# Supplementary Note: Side-Chain Substitutions in a Minibinder Against a DoxX Family Protein

The target is a DoxX family protein from Bacteroidota; the sequence shown may be one domain of it.

Target sequence: MKQNNKVEKCRKIAYWITTGLLSFGMLSGGIAQLLRLQGTADGILNLGYPSYFMSILGTWKIIGVTVLLLPRFRLFKEWAYAGFFFAMTGAVFSHLANSEGIGEITAPALFAVLAVLSWRLRPSNRKIPYINSSVKVSSGKSL

Starting minibinder, the first baseline: QEHEEEEEEIEETLEELKITASLPIIEAIYQIRKGGPDSPDARFYAFAAIITAKGIKEIKEIAAA

Structure prediction before any mutation:
């Protein structure tokens, strides 16, 4: 019998929901930034950022989603998650610095939470093994 | 005892997903008030809330099996 089957099924469900929502949000947002869609462009410019910032951020969002969804590139996934987290918390702070209210910060806060949860809920085959070495050492009781 | 550990891990996963569910509900309501229920953003966050709720239900069913 297998304890891990139930637990792993539940973790996979939560993982793919959080990862799917994060990836879709970042991909659609990145495309909107690259295409300079009016709502997106006006938002970035209103925060005081130059227009080319949309090209930089949009490009990185698309690259990050690609890395996140591929089965390989385990180290680059760490970078992608960190990038999304800092980009989204940076968006929260940008809106606050521009004297904007809760309505403007809820979406980036959601994506920051999604980045953390997607990262935490990864199946073991998508983690870097040596990052778990301290846990393996502490659980090495079976030796 | 083994069932207690399994149930604790599943419950933790469930609580984490519930946190995820609350934010899209809040944002969906905001977007509906801002741009109407048919706006692309309102539809996305409503979908996010629905899929998260379905995930929670599915995890509960697996835990009960």
């Amino acid at each position: 019998m297998k304890q891990n089957n139930k637990v792993e099924k539940c973790r996979k469900i939560a993982y793919w929901i959080t990862t799917g929502l994060l990836s879709f949000g970042m991909l659609s947002g990145g495309i909107a930034q690259l295409l300079r869609l009016q709502g997106t462009a006006d938002g970035i410019l209103n925060l005081g950022y130059p227009s080319y910032f949309m090209s930089i951020l949009g490009t990185w969002k698309i690259i990050g989603v690609t890395v996140l969804l591929l089965p390989r590139f385990r180290l680059f996934k760490e970078w992608a998650y960190a990038g999304f987290f800092f980009a989204m918390t940076g968006a929260v702070f940008s809106h606050l610095a521009n004297s904007e209210g809760i309505g403007e910060i809820t979406a980036p806060a959601l994506f920051a939470v999604l980045a953390v949860l997607s990262w935490r809920l990864r199946p073991s085959n998508r983690k870097i093994p040596y990052i778990n070495s301290s846990v393996k050492v502490s659980s090495g009781k079976s030796l | 005892q083994e069932h207690e550990e399994e149930e604790e891990e599943i419950e933790e996963t469930l609580e984490e997903l519930k946190i995820t569910a609350s934010l899209p509900i809040i944002e969906a309501i905001y977007q509906i008030r801002k741009g109407g229920p048919d706006s692309p953003d309102a539809r996305f966050y409503a979908f996010a809330a629905i899929i998260t709720a379905k995930g929670i239900k599915e995890i509960k069913e697996i835990a009960a099996a």

Every structure and every effect described here is computed, the effects being called from a structure prediction model's confidence in the interface, with no laboratory measurement behind them.

## Helix 1 beside target residues Gly103 to Leu110

Trial 1 makes the substitution Tyr30→His. Annotation for Tyr30→His: predicted affinity-neutral. The baseline is unchanged. Position 30 lies in the binder's first helix, where Tyr30 rests against target Gly103 and hydrogen-bonds to target Glu104. His30 stays against Gly103 but hydrogen-bonds to that residue's backbone instead, leaving Glu104. Both side chains are aromatic and can hydrogen-bond, so one polar contact probably stands in for the other.

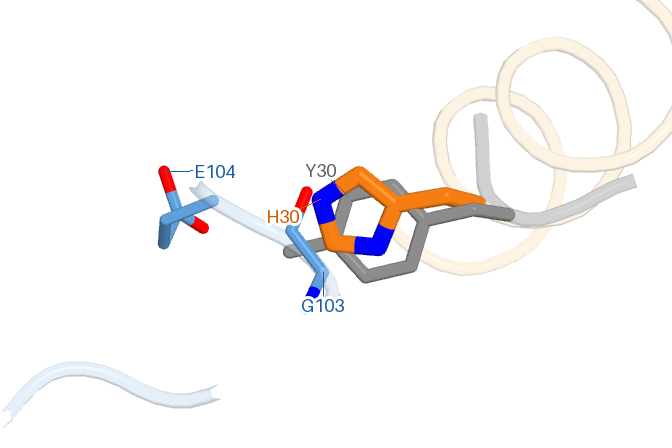
Tyr30→His beside target residues Gly103 and Glu104, with the old side chain in gray, the new one in orange and the target's residues in blue. Dashes in these pictures mark polar contacts in a single prediction; the text goes by what most predictions agree on, which may be fewer bonds.

Trial 2 makes the substitution Pro24→Ser. Taken alone, the Pro24→Ser variant may well bind the target more tightly than the baseline, according to the prediction, and it becomes the new baseline. Pro24, also in helix 1, sits against target Leu110, and the smaller Ser24 only grazes that leucine. Elsewhere, binder Leu17 loses target Ile17 and binder Thr20 loses target Leu114, while binder Glu9 gains a salt bridge with target Arg11. That pairing of opposite charges may help, but it lies far along the helix from position 24, and the contacts as a whole do not account for the improvement.

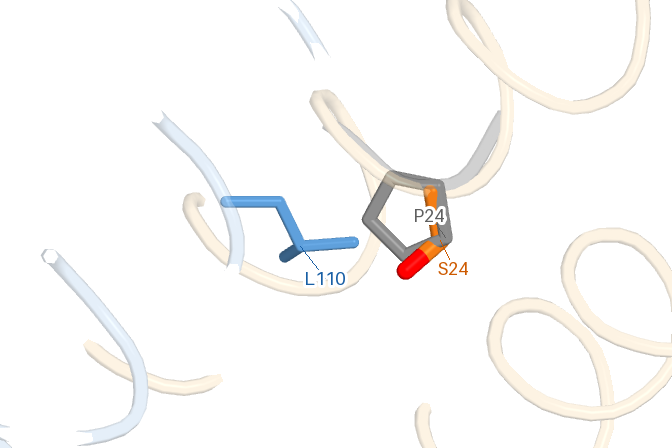
Pro24→Ser beside target residue Leu110.

Trial 3 makes the substitution Glu27→Ser. Predicted affinity for the Glu27→Ser variant stays about the same, and the baseline, with Ser24, is retained. In helix 1, Glu27 lies along target Thr106 and Ala107. Ser27 is shorter and makes only marginal contact with either. Binder Phe47, in helix 2, meanwhile settles against target Leu21. This added nonpolar contact may offset what is lost at position 27.

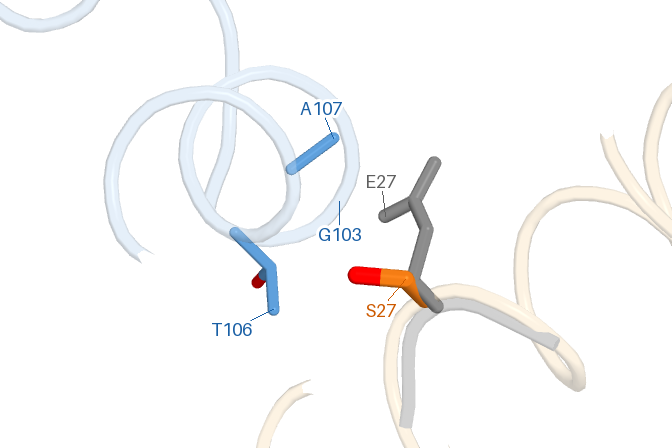
Glu27→Ser beside target residues Gly103, Thr106 and Ala107.

## Position 16 near Arg120, and helix 2 along Lys6 to Leu21

Trial 4 combines Glu16→Asp/Glu58→Arg/Ala63→Val. In silico, Glu16→Asp/Glu58→Arg/Ala63→Val should not noticeably alter affinity for the target, so the baseline stays. In helix 1, Asp16 preserves both the contact with target Leu117 and the salt bridge with target Arg120. In helix 2, Arg58 remains against target Ile13, as Glu58 was. Val63 loses the hydrogen bond that the backbone of residue 63 makes to target Lys6, and now barely reaches that lysine. The retained negative charge at position 16 is a likely reason the Arg120 contact survives, though the trial cannot separate the three effects.

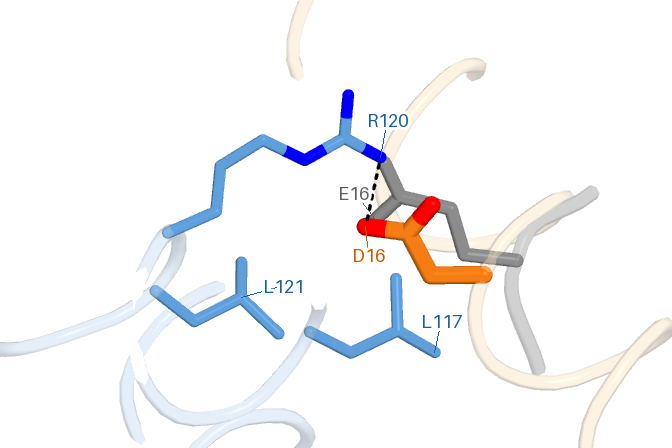
Glu16→Asp beside target residues Leu117, Arg120 and Leu121.

Trial 5 combines Glu6→Leu/Ala48→Val/Gly55→Tyr. Annotation for Glu6→Leu/Ala48→Val/Gly55→Tyr: predicted strongly affinity-reducing. The baseline does not change. Near the start of helix 1, Glu6 touches target Gln3 and Val7; Leu6 keeps Val7 but exchanges Gln3 for Asn4. In helix 2, Val48 stays on target Leu21, as Ala48 did. Gly55 makes only slight contact with target Ile13 and Ile17, whereas Tyr55 presses firmly on both.

Along helix 1, binder Thr20 gains target Leu110 and Leu23 gains target Thr106, but Glu9 loses Val7, Ile10 loses Cys10 and Leu17 loses Ala14. A large tyrosine in place of glycine may push the helices out of register with the target; since three substitutions arrive together, this remains a suspicion.

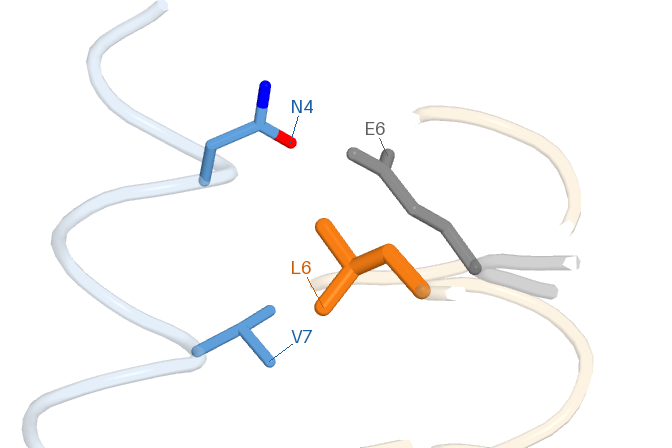
Glu6→Leu beside target residues Asn4 and Val7, with the old binder laid onto the new pose.

Trial 6 makes the substitution Ile59→Tyr. Taken alone, the Ile59→Tyr variant may well bind the target less tightly than the baseline, by the model's estimate, and the baseline is kept. Ile59, in helix 2, nestles against target Cys10 and Ile13. Tyr59 holds Cys10 but leaves Ile13. Helix 1 changes too: binder Thr13 gains a hydrogen bond to target Arg120 and contact with Leu121, and Leu23 gains Thr106 while losing Val113. Glu9 no longer touches Val7, nor Ile10 Cys10. The larger, more polar tyrosine probably suits this nonpolar site less well than isoleucine.

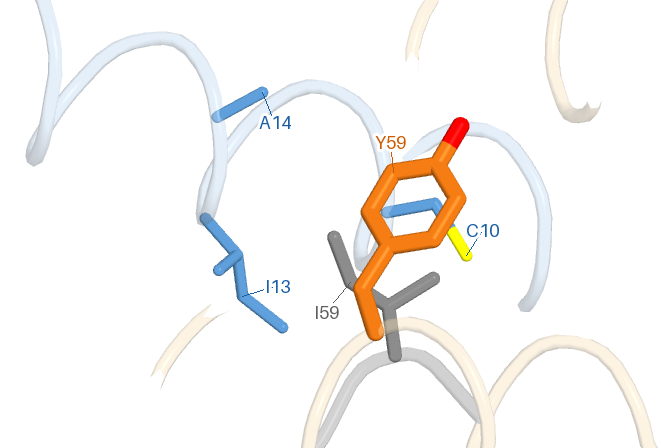
Ile59→Tyr beside target residues Cys10, Ile13 and Ala14.

Trial 7 combines Gly55→Trp/Glu58→Phe/Ile59→Met. Predicted affinity for the Gly55→Trp/Glu58→Phe/Ile59→Met variant goes down by a large margin, leaving the baseline in place. In the baseline, Gly55 lies lightly near target Ile13 and Ile17, Glu58 touches Ile13, and Ile59 covers Cys10 and Ile13. For the variant, the model does not settle on a trustworthy placement, so contacts for Trp55, Phe58 and Met59 cannot be read. Added bulk at positions 55 and 58 may crowd this surface, but the trial does not show which substitution matters.

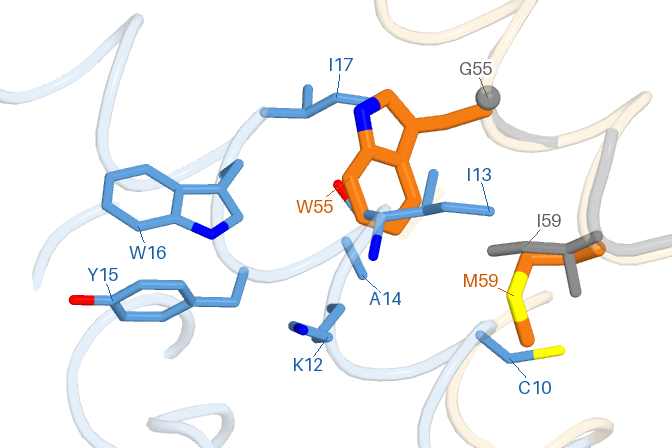
Gly55→Trp and Ile59→Met beside target residues from Cys10 to Ile17, with the variant laid onto the earlier design's pose.

## Helix 1 from position 6 to position 23

Trial 8 combines Glu6→Asp/Glu12→Arg/Leu23→Met. In silico, Glu6→Asp/Glu12→Arg/Leu23→Met should raise affinity for the target, and this variant becomes the new baseline, still carrying Ser24. Asp6 keeps target Val7 and drops Gln3. Glu12 forms a salt bridge with target Arg120; Arg12 instead lies against that arginine with a like charge close by. Met23 holds target Leu110 and Val113, as Leu23 did, and adds Ala109.

Around them, binder Glu9 gains contact with target Arg11 and a salt bridge with Arg120, and binder Glu16 now also lies along Arg120. These acidic neighbors may compensate for the like charges at position 12. The improvement belongs to the set, not to any one member.

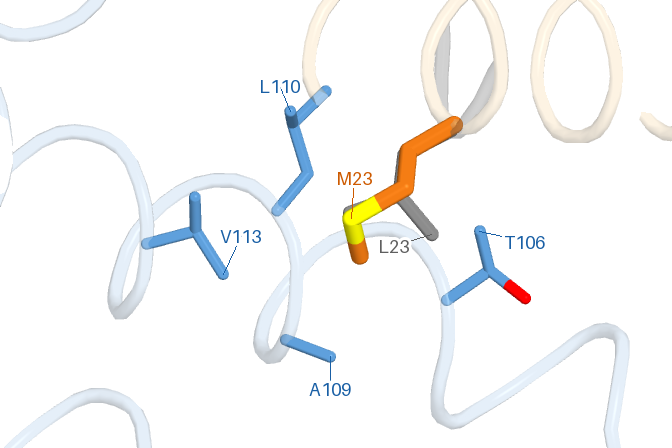
Leu23→Met beside target residues Thr106, Ala109, Leu110 and Val113.

## The binder's C-terminus

Trial 9 makes the substitution Ala65→His. Annotation for Ala65→His: predicted affinity-neutral. The baseline stands. Residue 65 is the binder's last, in the loop after helix 2, and the backbone of Ala65 hydrogen-bonds to target Lys6. With His65 that bond is gone and only a faint touch on Lys6 is left. The bond seems to carry little weight in the prediction.

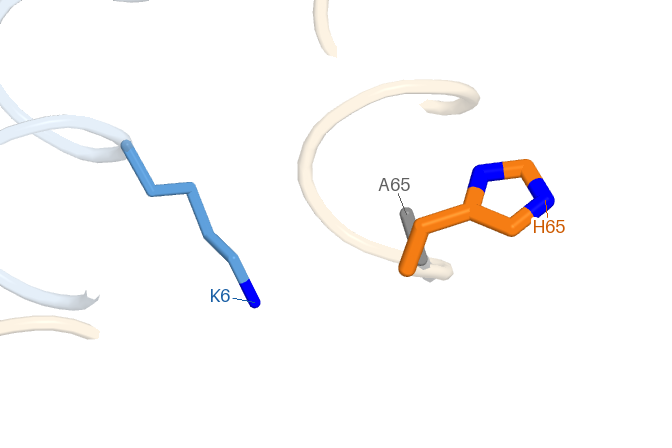
Ala65→His beside target residue Lys6.

## Helix 1 facing the Leu110 to Arg120 stretch

Trial 10 makes the substitution Thr20→Val. Taken alone, the Thr20→Val variant may well bind the target about as tightly as the baseline, on the model's reckoning, so nothing is carried forward. Thr20 has only glancing contact with target Leu21, Leu110, Leu114 and Leu117. Val20 settles more definitely on Leu114. The two side chains are close in size, and valine's less polar character suits leucine neighbors, but the extra contact is probably too small to register.

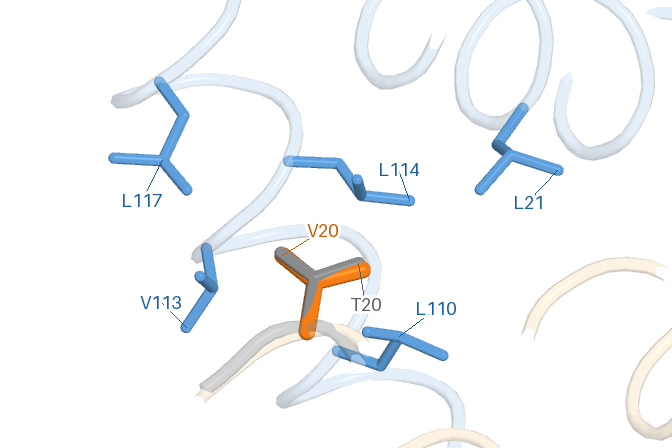
Thr20→Val beside target residues Leu21, Leu110, Val113, Leu114 and Leu117.

Trial 11 combines His3→Asn/Glu9→His/Arg12→Glu. Predicted affinity for the His3→Asn/Glu9→His/Arg12→Glu variant goes down, and the baseline remains. Residue 3 barely meets target Gln3 in either form. Glu9 touches target Val7 and Arg11 and forms salt bridges with Arg11 and Arg120; His9 keeps only a trace of Val7. Glu12 does form a salt bridge with Arg120, replacing the like-charged Arg12, yet binder Glu16 loses its packing against Arg120. Giving up the negative charge at position 9, opposite two arginines, is a plausible cause, though not an isolated one.

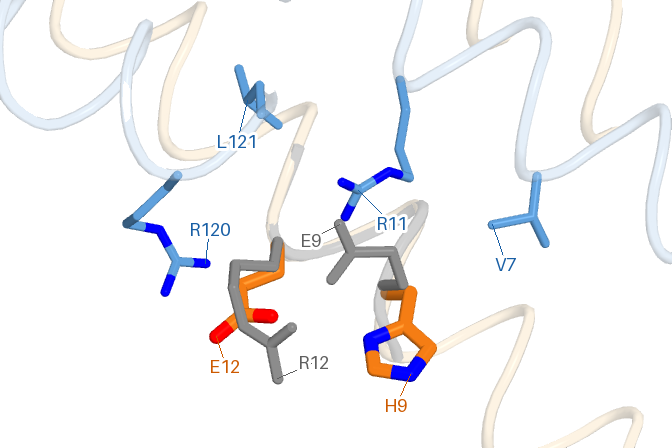
Glu9→His and Arg12→Glu beside target residues Val7, Arg11, Arg120 and Leu121.

## Helix 2 at Leu21, and helix 1 at Leu110

Trial 12 makes the substitution Phe44→Tyr. In silico, Phe44→Tyr should not appreciably alter affinity for the target, and the baseline is unchanged. Phe44, early in helix 2, fills a nonpolar patch formed by target Leu21, Phe24 and Phe111. Tyr44 retains all three contacts and adds a hydrogen bond to the backbone of Leu21. The shared aromatic ring probably does most of the work here.

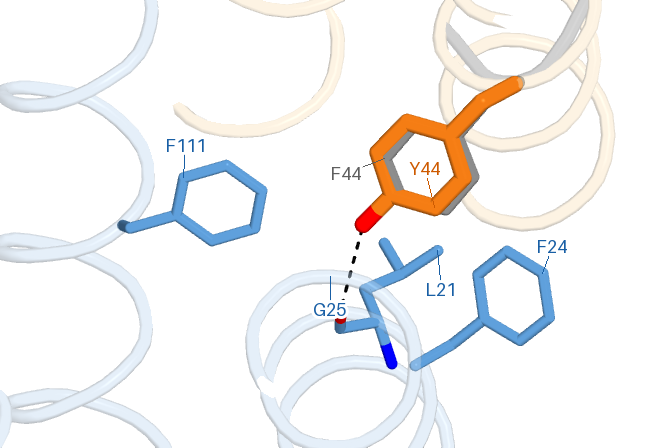
Phe44→Tyr beside target residues Leu21, Phe24, Gly25 and Phe111.

Trial 13 makes the substitution Met23→Leu. Annotation for Met23→Leu: predicted affinity-neutral. The baseline keeps Met23. Met23 reaches target Ala109, Leu110 and Val113, while Leu23 retains only Leu110. Both are sizeable nonpolar side chains, which may be enough at this spot. Because this reverses one part of trial 8, methionine does not appear essential to the gain predicted there.

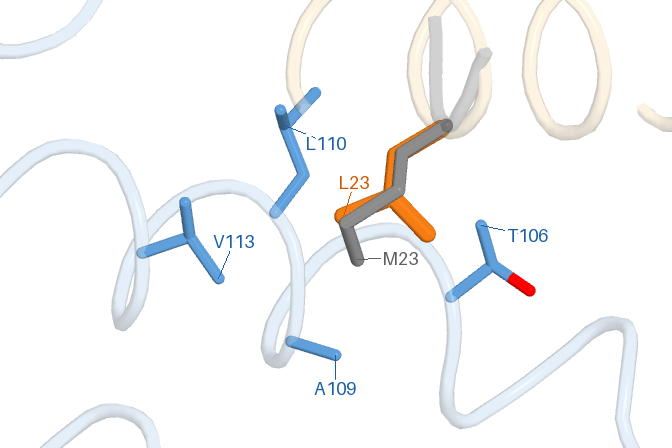
Met23→Leu beside target residues Thr106, Ala109, Leu110 and Val113.

## Both helices near Val7 to Ala14, and helix 1 toward Arg120

Trial 14 combines Glu2→Asp/Leu17→Gly/Ile59→Thr. Together, Glu2→Asp/Leu17→Gly/Ile59→Thr may well make the binder hold the target less tightly than the baseline, the prediction suggests, and the baseline is kept. Residue 2 has no lasting contact with the target before or after. Leu17 rests on target Ala14, a contact Gly17 cannot maintain. Thr59 stays near target Cys10 but loses Ile13, and binder Glu16 loses its packing against Arg120. The shared loss of nonpolar side chain at positions 17 and 59 probably contributes, in unknown proportions.

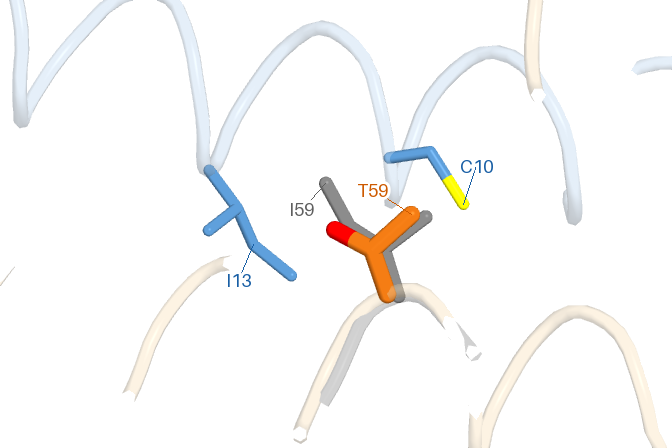
Ile59→Thr beside target residues Cys10 and Ile13.

Trial 15 makes the substitution Asp6→Asn. Predicted affinity for the Asp6→Asn variant stays about the same, so the baseline still has Asp6. Both side chains lie against target Val7. They are nearly equal in size and differ mainly in charge, which suggests that a negative charge is not needed here.

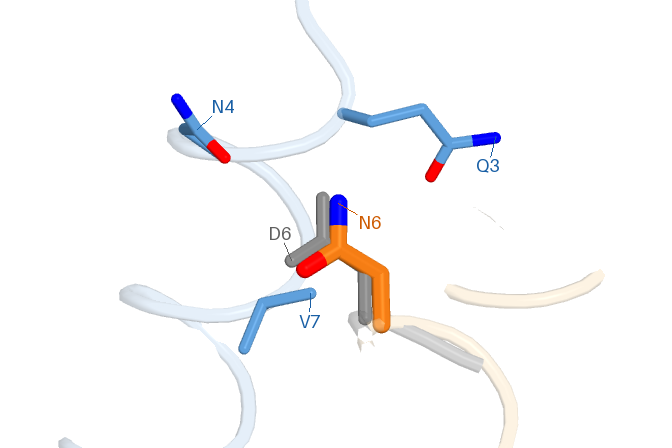
Asp6→Asn beside target residues Gln3, Asn4 and Val7.

Trial 16 combines Arg12→Asp/Thr20→Leu/Met23→Ile. In silico, Arg12→Asp/Thr20→Leu/Met23→Ile should lower affinity for the target, and the baseline is not replaced. Asp12 has no steady contact with the target, whereas Arg12 lies against Arg120. Leu20 gains firm contact with target Leu110 and Leu114, but Ile23 keeps only Leu110 of Met23's three partners. Binder Glu9 loses its salt bridge with Arg120 and its packing on Arg11, and Glu16 loses its packing on Arg120. The weaker hold on Arg120 may outweigh the added nonpolar contact at position 20, but the three substitutions cannot be separated.

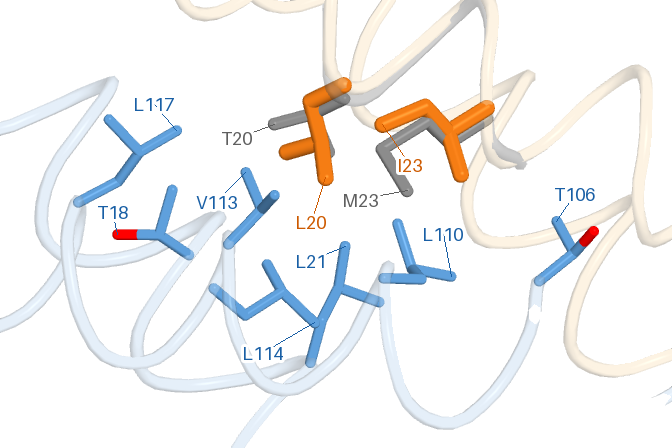
Thr20→Leu and Met23→Ile beside target residues Thr18, Leu21, Thr106, Leu110, Val113, Leu114 and Leu117.

## The final design and what this target favors

The best design is the variant from trial 8, which differs from the start by Pro24→Ser and Glu6→Asp/Glu12→Arg/Leu23→Met. Its predicted affinity is far better than that of the starting design.

Final minibinder: QEHEEDEEEIERTLEELKITASMSIIEAIYQIRKGGPDSPDARFYAFAAIITAKGIKEIKEIAAA

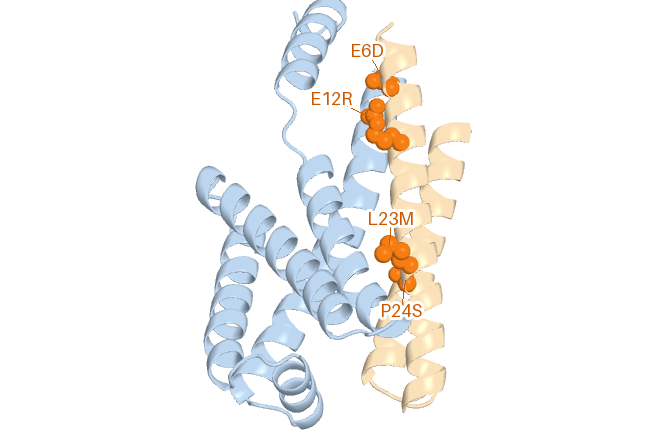
The whole final complex, with the target in pale blue, the binder in pale orange and the side chains that differ from the start as orange spheres.

The predictions favor a binder whose two helices offer nonpolar side chains to the target, with acidic residues placed near its arginines. In helix 2, position 59 favors isoleucine against Cys10 and Ile13: tyrosine alone is predicted to weaken binding, and threonine and methionine appear only in weaker combinations. Position 44 needs an aromatic ring against Leu21, Phe24 and Phe111, and phenylalanine and tyrosine serve about equally. Position 55 is best left as glycine, since both combinations that place a large aromatic there fare far worse, though neither isolates it.

In helix 1, position 17 probably needs its leucine against Ala14. Position 23 accepts methionine or leucine on Leu110; isoleucine appears only in a weaker combination. Glutamate at position 9 is worth keeping near Arg11 and Arg120, and position 16 works as glutamate or, within one neutral combination, aspartate. Position 12 is less clear: arginine belongs to the best design despite its like charge near Arg120, and both returns to an acidic residue come in weaker combinations. Serine is preferred to proline at position 24, for reasons the contacts leave open.

Other sites look forgiving. Position 6 takes aspartate or asparagine, position 20 threonine or valine, position 30 tyrosine or histidine, and position 27 glutamate or serine. The backbone hydrogen bond from residue 65 to Lys6 also seems dispensable. What the predictions advise against is bulk at position 55, a polar ring at position 59, and giving up the acidic side chains that face the target's arginines.